# Nanobody substitutions against a Nudix hydrolase domain-containing protein

The target is a Nudix hydrolase domain-containing protein, possibly a single domain of it.

Target sequence: MSTKPGIAAAIVVQDDRVLMVQRRVKEGELSWQFPAGEVEAGESPEAAAVRETAEEVGLTVKAVRPLGERVHPKTGRQMSYTACEVVSGTATVVDTEELAELAWITHEQISEFVPYGLFEPVQAYLDEQLLHE

Starting nanobody, numbered sequentially along the chain: EVQLVESGGGLVQPGGSLRLSCAASGFTFSSYGMSWVRQAPGKGLEWIGRIDTRGSTDYNPSLKSLVTISRDNSKNTLYLQMNSLRAEDTATYYCATVGYEFGYFFYSYWGQGTTVTVSS

A model of the two together, with the target as the first chain:
């Protein structure tokens, strides 16, 4: 396991849509992901997910439940995913150095934004939350 | 229970063709990228290619002219077409789910494999 801080991601659902951000990654590439960042010393992964959402997109959310964890296959960092719901605010790109864009996407759009698919517990959660039938 | 079951392996003569299948169950197949990987006797794993949820493919350059990966989401089935087979294509062929996160591909579920033997 890596000695670097873990990464906490927030799965924010509102109005049958999930929030995604387009993050600037290596060498100027862009990647659609969830709001996420490092877990600070003394901070739970759930608290980090909430804090990072506010810092990145200006949205106040509350943690609903953990969805799961895994270890990143390249970096060895602990990755955690937390289901969140909106308390207040409107999502905008606040962290313009890290993020290029944001979008609230439907279940149908997931394959367009993440063509290879999501972490299984996250996909299962979104199947549950975003499908009405 | 997630299951991936490869089939279609067997004995084939050099120069022949073979189509492998990977039947998926226990998960929403259409939501996952898929990959084929092979392992020759006594060798390490060799990536063949992968296909995303919408059918777009990416191949190992050394195999690109010899293989075609396809999927039928309505049948929960992944396919590998192999042509102009050679003795060095003798291997166990595996299918796997694949995802992409933070710039890297990861493989979560693996099948048990199907063996292809290319021999006269």
């Amino acid at each position: 396991m890596s000695t670097k801080p873990g990464i906490a991601a927030a799965i924010v659902v509102q109005d049958d849509r999930v929030l995604m951000v387009q993050r600037r990654v290596k060498e100027g590439e862009l990647s659609w992901q969830f709001p996420a960042g490092e877990v600070e010393a003394g901070e739970s992964p759930e608290a980090a997910a909430v804090r990072e959402t506010a810092e990145e997109v200006g949205l106040t959310v509350k943690a609903v439940r953990p969805l799961g964890e895994r270890v990143h296959p390249k970096t060895g960092r602990q990755m955690s995913y937390t289901a969140c719901e909106v308390v207040s605010g409107t999502a905008t790109v606040v962290d313009t150095e890290e993020l290029a864009e944001l979008a609230w996407i439907t279940h149908e759009q997931i394959s367009e934004f993440v063509p290879y698919g999501l972490f299984e517990p996250v996909q299962a959660y979104l199947d549950e939350q975003l499908l009405h039938e | 229970e997630v299951q991936l079951v490869e089939s279609g392996g067997g004995l084939v003569q050099p120069g022949g063709s073979l189509r492998l299948s990977c039947a998926a169950s226990g998960f929403t197949f259409s939501s996952y990228g898929m990959s084929w990987v092979r392992q020759a006797p006594g060798k390490g794993l060799e990536w063949i290619g992968r296909i995303d949820t919408r059918g777009s493919t990416d191949y190992n350059p050394s195999l690109k002219s010899l293989v075609t990966i396809s999927r039928d989401n309505s049948k929960n089935t992944l396919y590998l077409q192999m042509n102009s087979l050679r003795a060095e294509d003798t291997a166990t062929y595996y299918c796997a789910t694949v995802g992409y996160e933070f710039g890297y591909f990861f493989y979560s579920y693996w099948g048990q494999g199907t063996t292809v033997t290319v021999s006269s």

Every structure and binding outcome here is a computer prediction, not a measurement.

## 1. What do T53->V and Y104->W do together?

This mutant, altered in the binder's CDR2 and CDR3 loops, is a poorer predicted binder than the starting sequence. It removes a hydroxyl at 53 and enlarges the ring at 104. Neither design can be placed reliably on the target, so contacts cannot explain the result. The start remains the parent sequence, the best design so far.

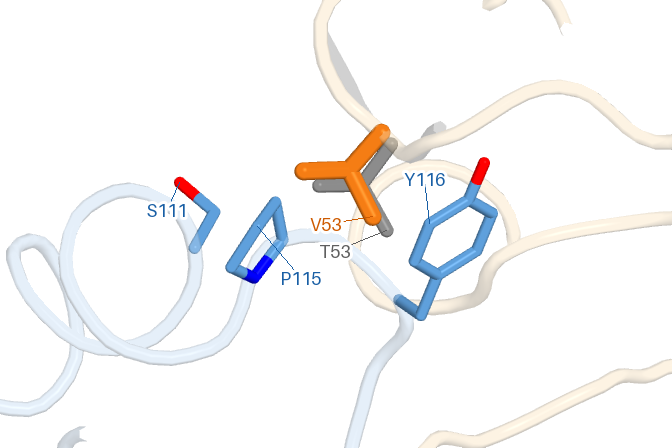
T53->V near target S111, P115 and Y116, with the old side chain gray, the new one orange and target residues blue. Only one of the repeated predictions is pictured each time, with dashes for its possible hydrogen bonds; the text follows the consensus of the predictions, so the two can differ.

## 2. How does F105->I in CDR3 fare?

Exchanging the aromatic ring for a branched side chain gives a poorer predicted binder. Again there is no dependable model of the complex to say why, and the substitution is dropped.

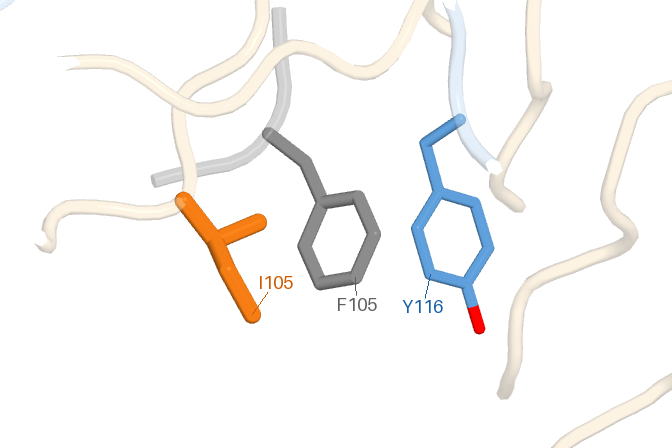
F105->I beside target Y116.

## 3. What follows from F106->W in CDR3?

The mutant is a better predicted binder and becomes the parent sequence. The nanobody now takes up a credible position, with W106 against target R70, H72, P73 and M79. The larger ring may help by covering more of this patch.

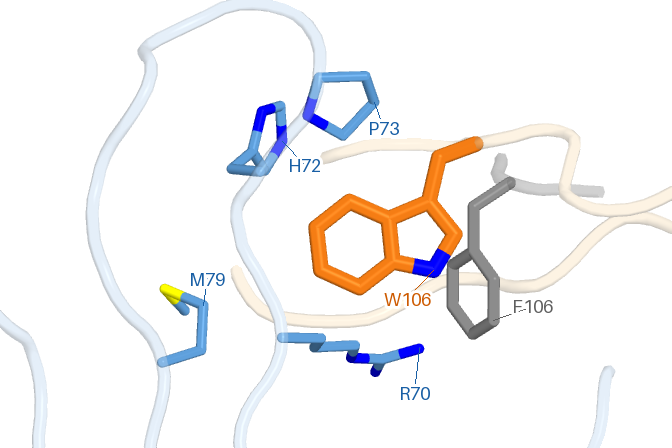
F106->W with target R70, H72, P73 and M79.

## 4. What happens with V98->T, Y100->N and Y104->T?

These CDR3 substitutions make a far poorer predicted binder and are discarded. In the parent sequence, V98 and Y100 rest against target Y116, and Y104 against target H72. The mutant has no reliable placement. Losing aromatic and nonpolar surface is a plausible cause, though no single substitution can be blamed.

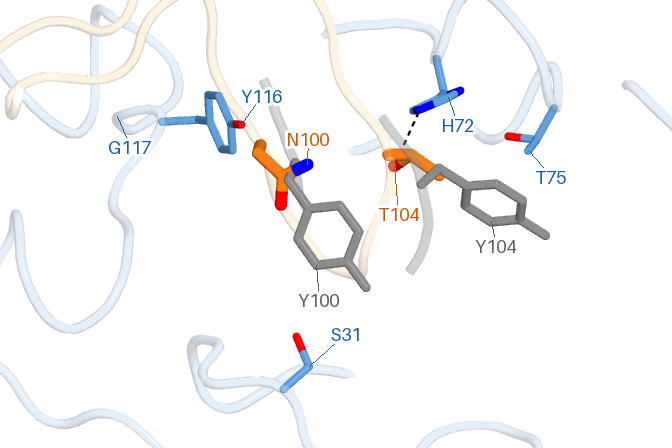
Y104->T and Y100->N with target S31, H72, T75, Y116 and G117.

## 5. How do Y104->P and F105->Y affect the design?

The result is a far poorer predicted binder, so the parent sequence stays. Binder Y104 and F105 lie against target H72 and Y116 respectively, whereas the mutant's position is uncertain. Proline removes an aromatic ring and constrains the CDR3 backbone, while tyrosine adds a hydroxyl. Either could disturb the fit.

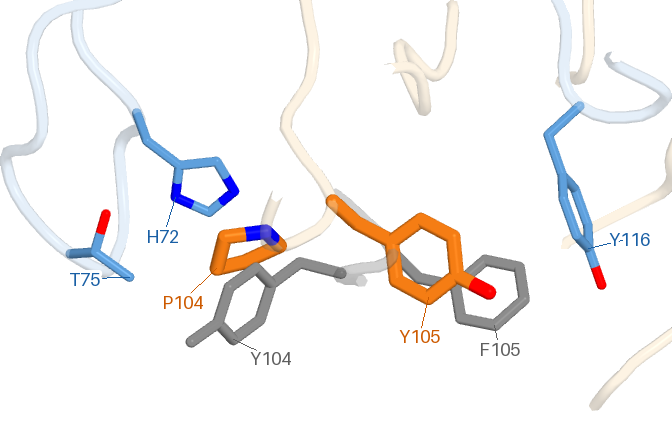
Y104->P and F105->Y near target H72, T75 and Y116.

## 6. What does R50->I in CDR2 do?

It yields a far poorer predicted binder and is not kept. Binder R50 lies against target Y116, and with isoleucine no convincing complex forms. Arginine's reach and flat, charged tip may suit the tyrosine ring in a way a shorter hydrocarbon cannot.

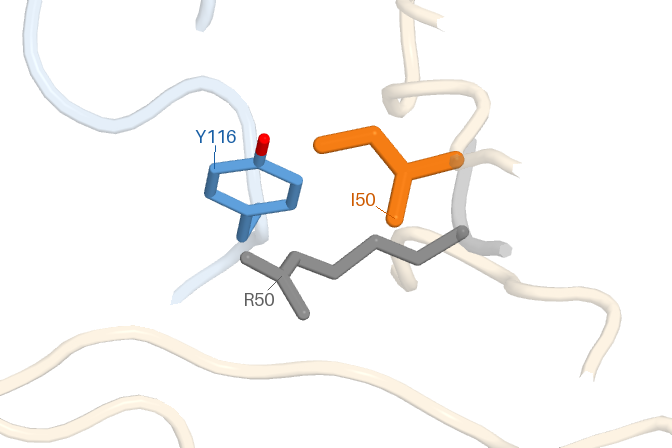
R50->I next to target Y116.

## 7. What is the effect of F105->S?

This mutant is also a far poorer predicted binder than the parent sequence. Binder F105 touches target Y116, but the serine version cannot be placed with confidence. A small polar side chain probably cannot replace the contact between rings.

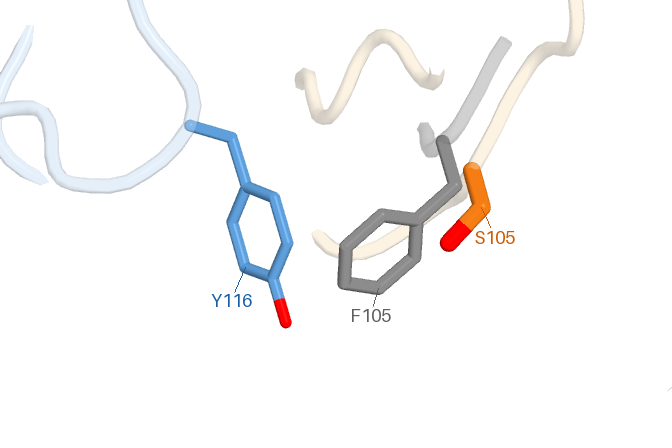
F105->S near target Y116, with the mutant laid onto the parent sequence's pose.

## 8. And what of F105->V?

Valine likewise makes a far poorer predicted binder, with no trustworthy counterpart to the contact between binder F105 and target Y116. Taken with the isoleucine and serine results, this suggests that hydrophobicity alone is insufficient and that the ring's size or shape matters. F105 stays.

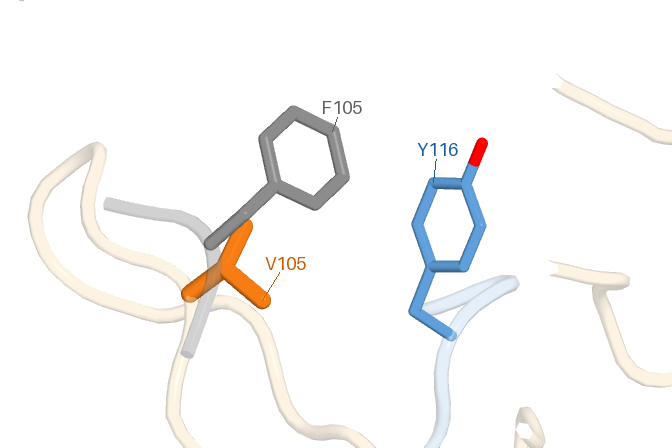
F105->V beside target Y116.

## 9. How does D52->M in CDR2 fare?

The mutant is a far poorer predicted binder and is set aside. Binder D52 sits against target P115 and Y116, while methionine leaves the binding geometry unresolved. The longer chain may not fit, or the carboxylate may help shape the loop.

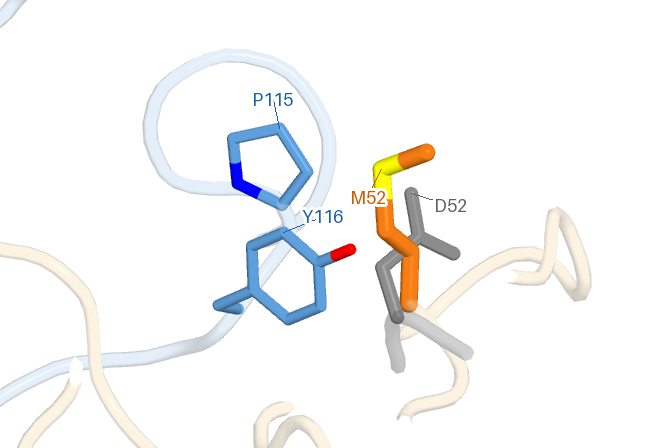
D52->M with target P115 and Y116.

## 10. What comes of S31->N in the binder's CDR1?

A better predicted binder results, and it becomes the parent sequence. Binder S31 only grazes target Y116 and G117, whereas the longer N31 meets target Q123. Elsewhere, binder F102 gains contact with target Q33 and the binder G103 backbone hydrogen-bonds to target K26, although binder E101 no longer nestles against target Y81. The benefit may therefore reflect a wider adjustment of the interface.

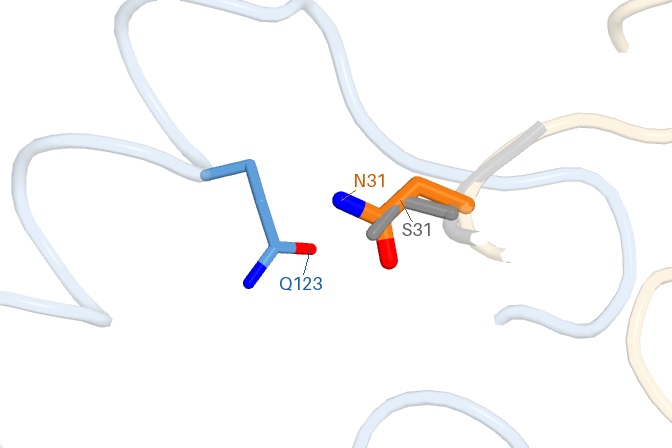
S31->N near target Q123.

## 11. What do F102->L and W106->F do together?

This CDR3 pair gives a better predicted binder, and both are carried forward. Binder F102 contacts target I7, Q33 and M79, while L102 lies against H72 and M79. Returning binder position 106 to phenylalanine keeps target H72 and P73 but gives up R70. The smaller side chains may fit together better around H72, though their separate effects are unknown. Tryptophan is evidently not essential in this setting.

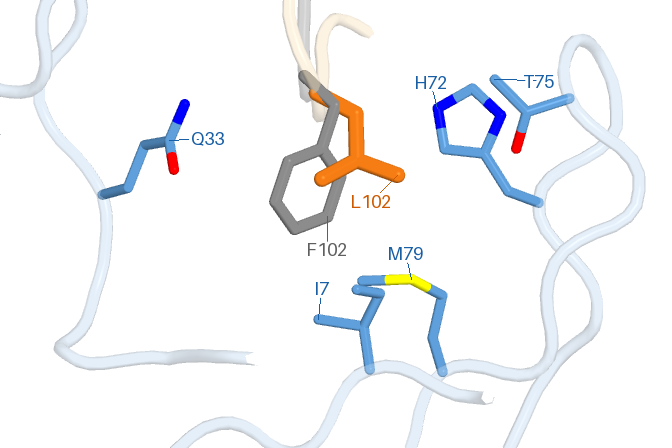
F102->L among target I7, Q33, H72, T75 and M79.

## 12. What happens with G33->Y and D52->M?

The mutant is a far poorer predicted binder and is rejected. In the parent sequence, G33 of CDR1 makes a backbone-to-backbone hydrogen bond with target Y116, and binder D52 touches target P115 and Y116. The mutant finds no settled position. Tyrosine might crowd the backbone, but D52->M is already damaging alone, so the cost of G33->Y is unclear.

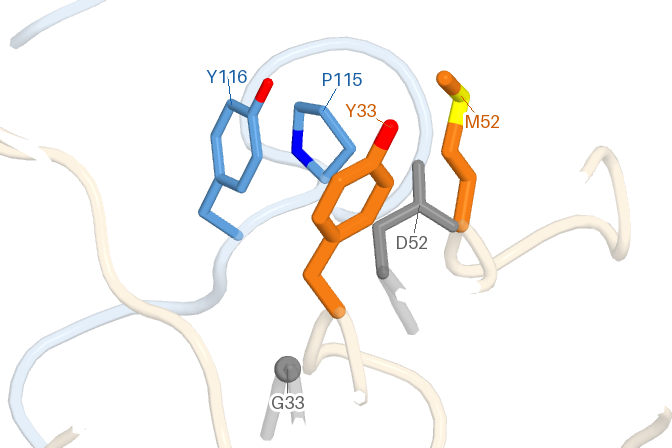
G33->Y and D52->M beside target P115 and Y116.

## 13. What does T53->V do alone?

Predicted binding is about unchanged, and the parent sequence is retained. Valine keeps the contacts with target P115 and Y116 and the backbone-to-backbone hydrogen bond with P115, and it also reaches target S111. The threonine hydroxyl's bond to the P115 backbone disappears, as does the bond between binder G33 and target Y116. Gains and losses appear to cancel.

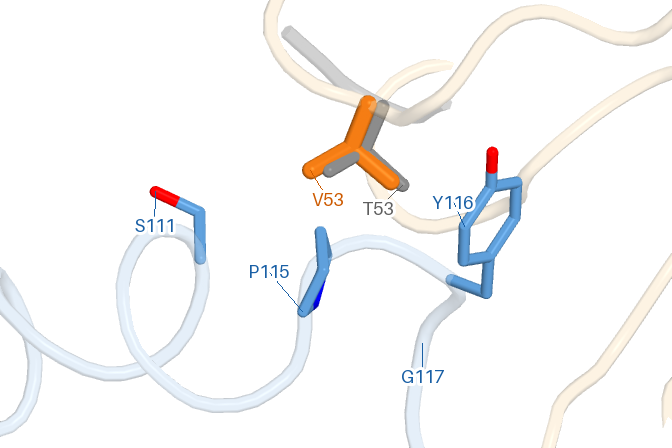
T53->V with target S111, P115, Y116 and G117.

## 14. How do T53->V, G99->M and S108->W fare together?

This mutant is a better predicted binder and becomes the parent sequence. In CDR3, G99 and S108 only brush target Y116 and P73 respectively. Now M99 lies against target R70 and L118, and W108 against target R70 and P73. Binder V53 keeps its backbone bond to target P115, loses the hydroxyl's bond and trades target Y116 for S111.

Binder Y32 also settles against target G117 and E120, exchanging a hydrogen bond to E120 for one to the L118 backbone. Since T53->V alone is neutral, the gain probably comes from filling space at 99, 108 or both.

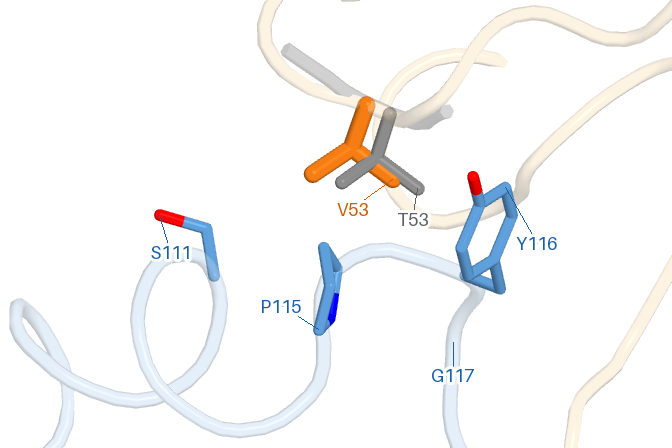
T53->V near target S111, P115, Y116 and G117.

## 15. What follows from G33->V, R54->N and V98->T?

Together they make a far poorer predicted binder, and none is kept. In the parent sequence, G33 bonds to the backbone of target Y116, V98 touches that same residue, and R54 of CDR2 lies along target S111 and E112. The mutant cannot be positioned reliably. Crowding at 33, shorter reach at 54 or added polarity at 98 could each contribute.

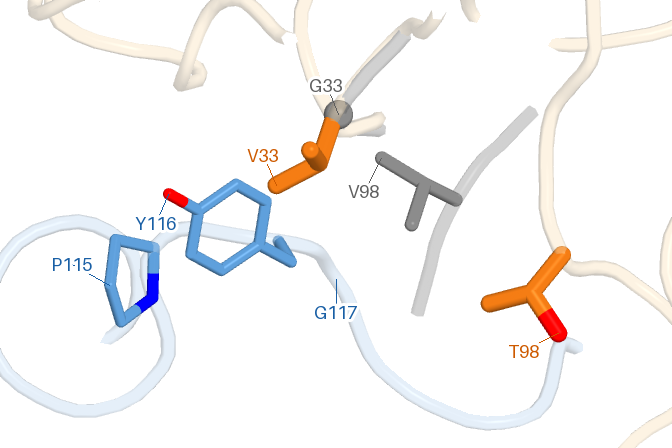
V98->T and G33->V near target P115, Y116 and G117, with the mutant laid onto the parent sequence's pose.

## What this target wants from a binder

The best design is mutant 14, a far better predicted binder than the start, with a confidently modelled interface. It carries S31->N, T53->V, G99->M, F102->L and S108->W.

Final sequence: EVQLVESGGGLVQPGGSLRLSCAASGFTFSNYGMSWVRQAPGKGLEWIGRIDVRGSTDYNPSLKSLVTISRDNSKNTLYLQMNSLRAEDTATYYCATVMYELGYFFYWYWGQGTTVTVSS

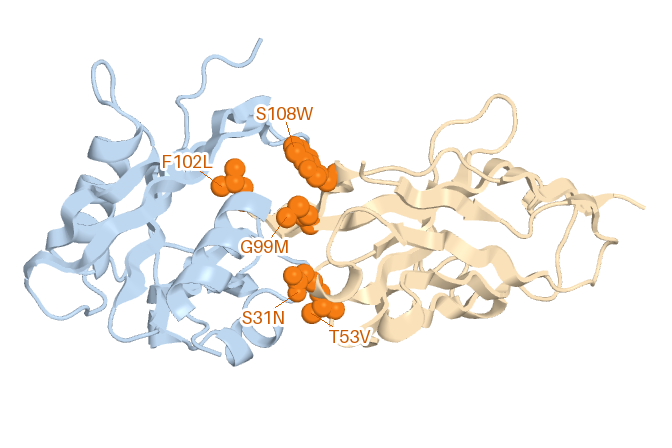
The final complex, with the target pale blue, the binder pale orange and side chains that differ from the start as orange spheres.

The predictions favor surrounding target Y116 with binder R50, D52, V98, Y100 and F105, while binder G33 and V53 bond to the backbone of that target loop. Single substitutions give the clearest support to a long, charged arginine at 50, a short aspartate at 52 and an aromatic phenylalanine at 105. Position 53 accepts threonine or valine.

Around target R70, H72, P73 and M79, they favor nonpolar and aromatic surface from binder M99, L102, Y104, F106 and W108. Binder E101 adds a salt bridge to target R70 and a hydrogen bond to target Y81, while binder Y32 and Y109 meet target E120.

The predictions argue against small or aliphatic replacements for binder F105, and against hydrophobic swaps like those tried at 50 and 52. Bulk at 33, polarity at 98 and loss of the aromatic rings at 100 and 104 also look unfavorable, though that evidence comes only from combined substitutions.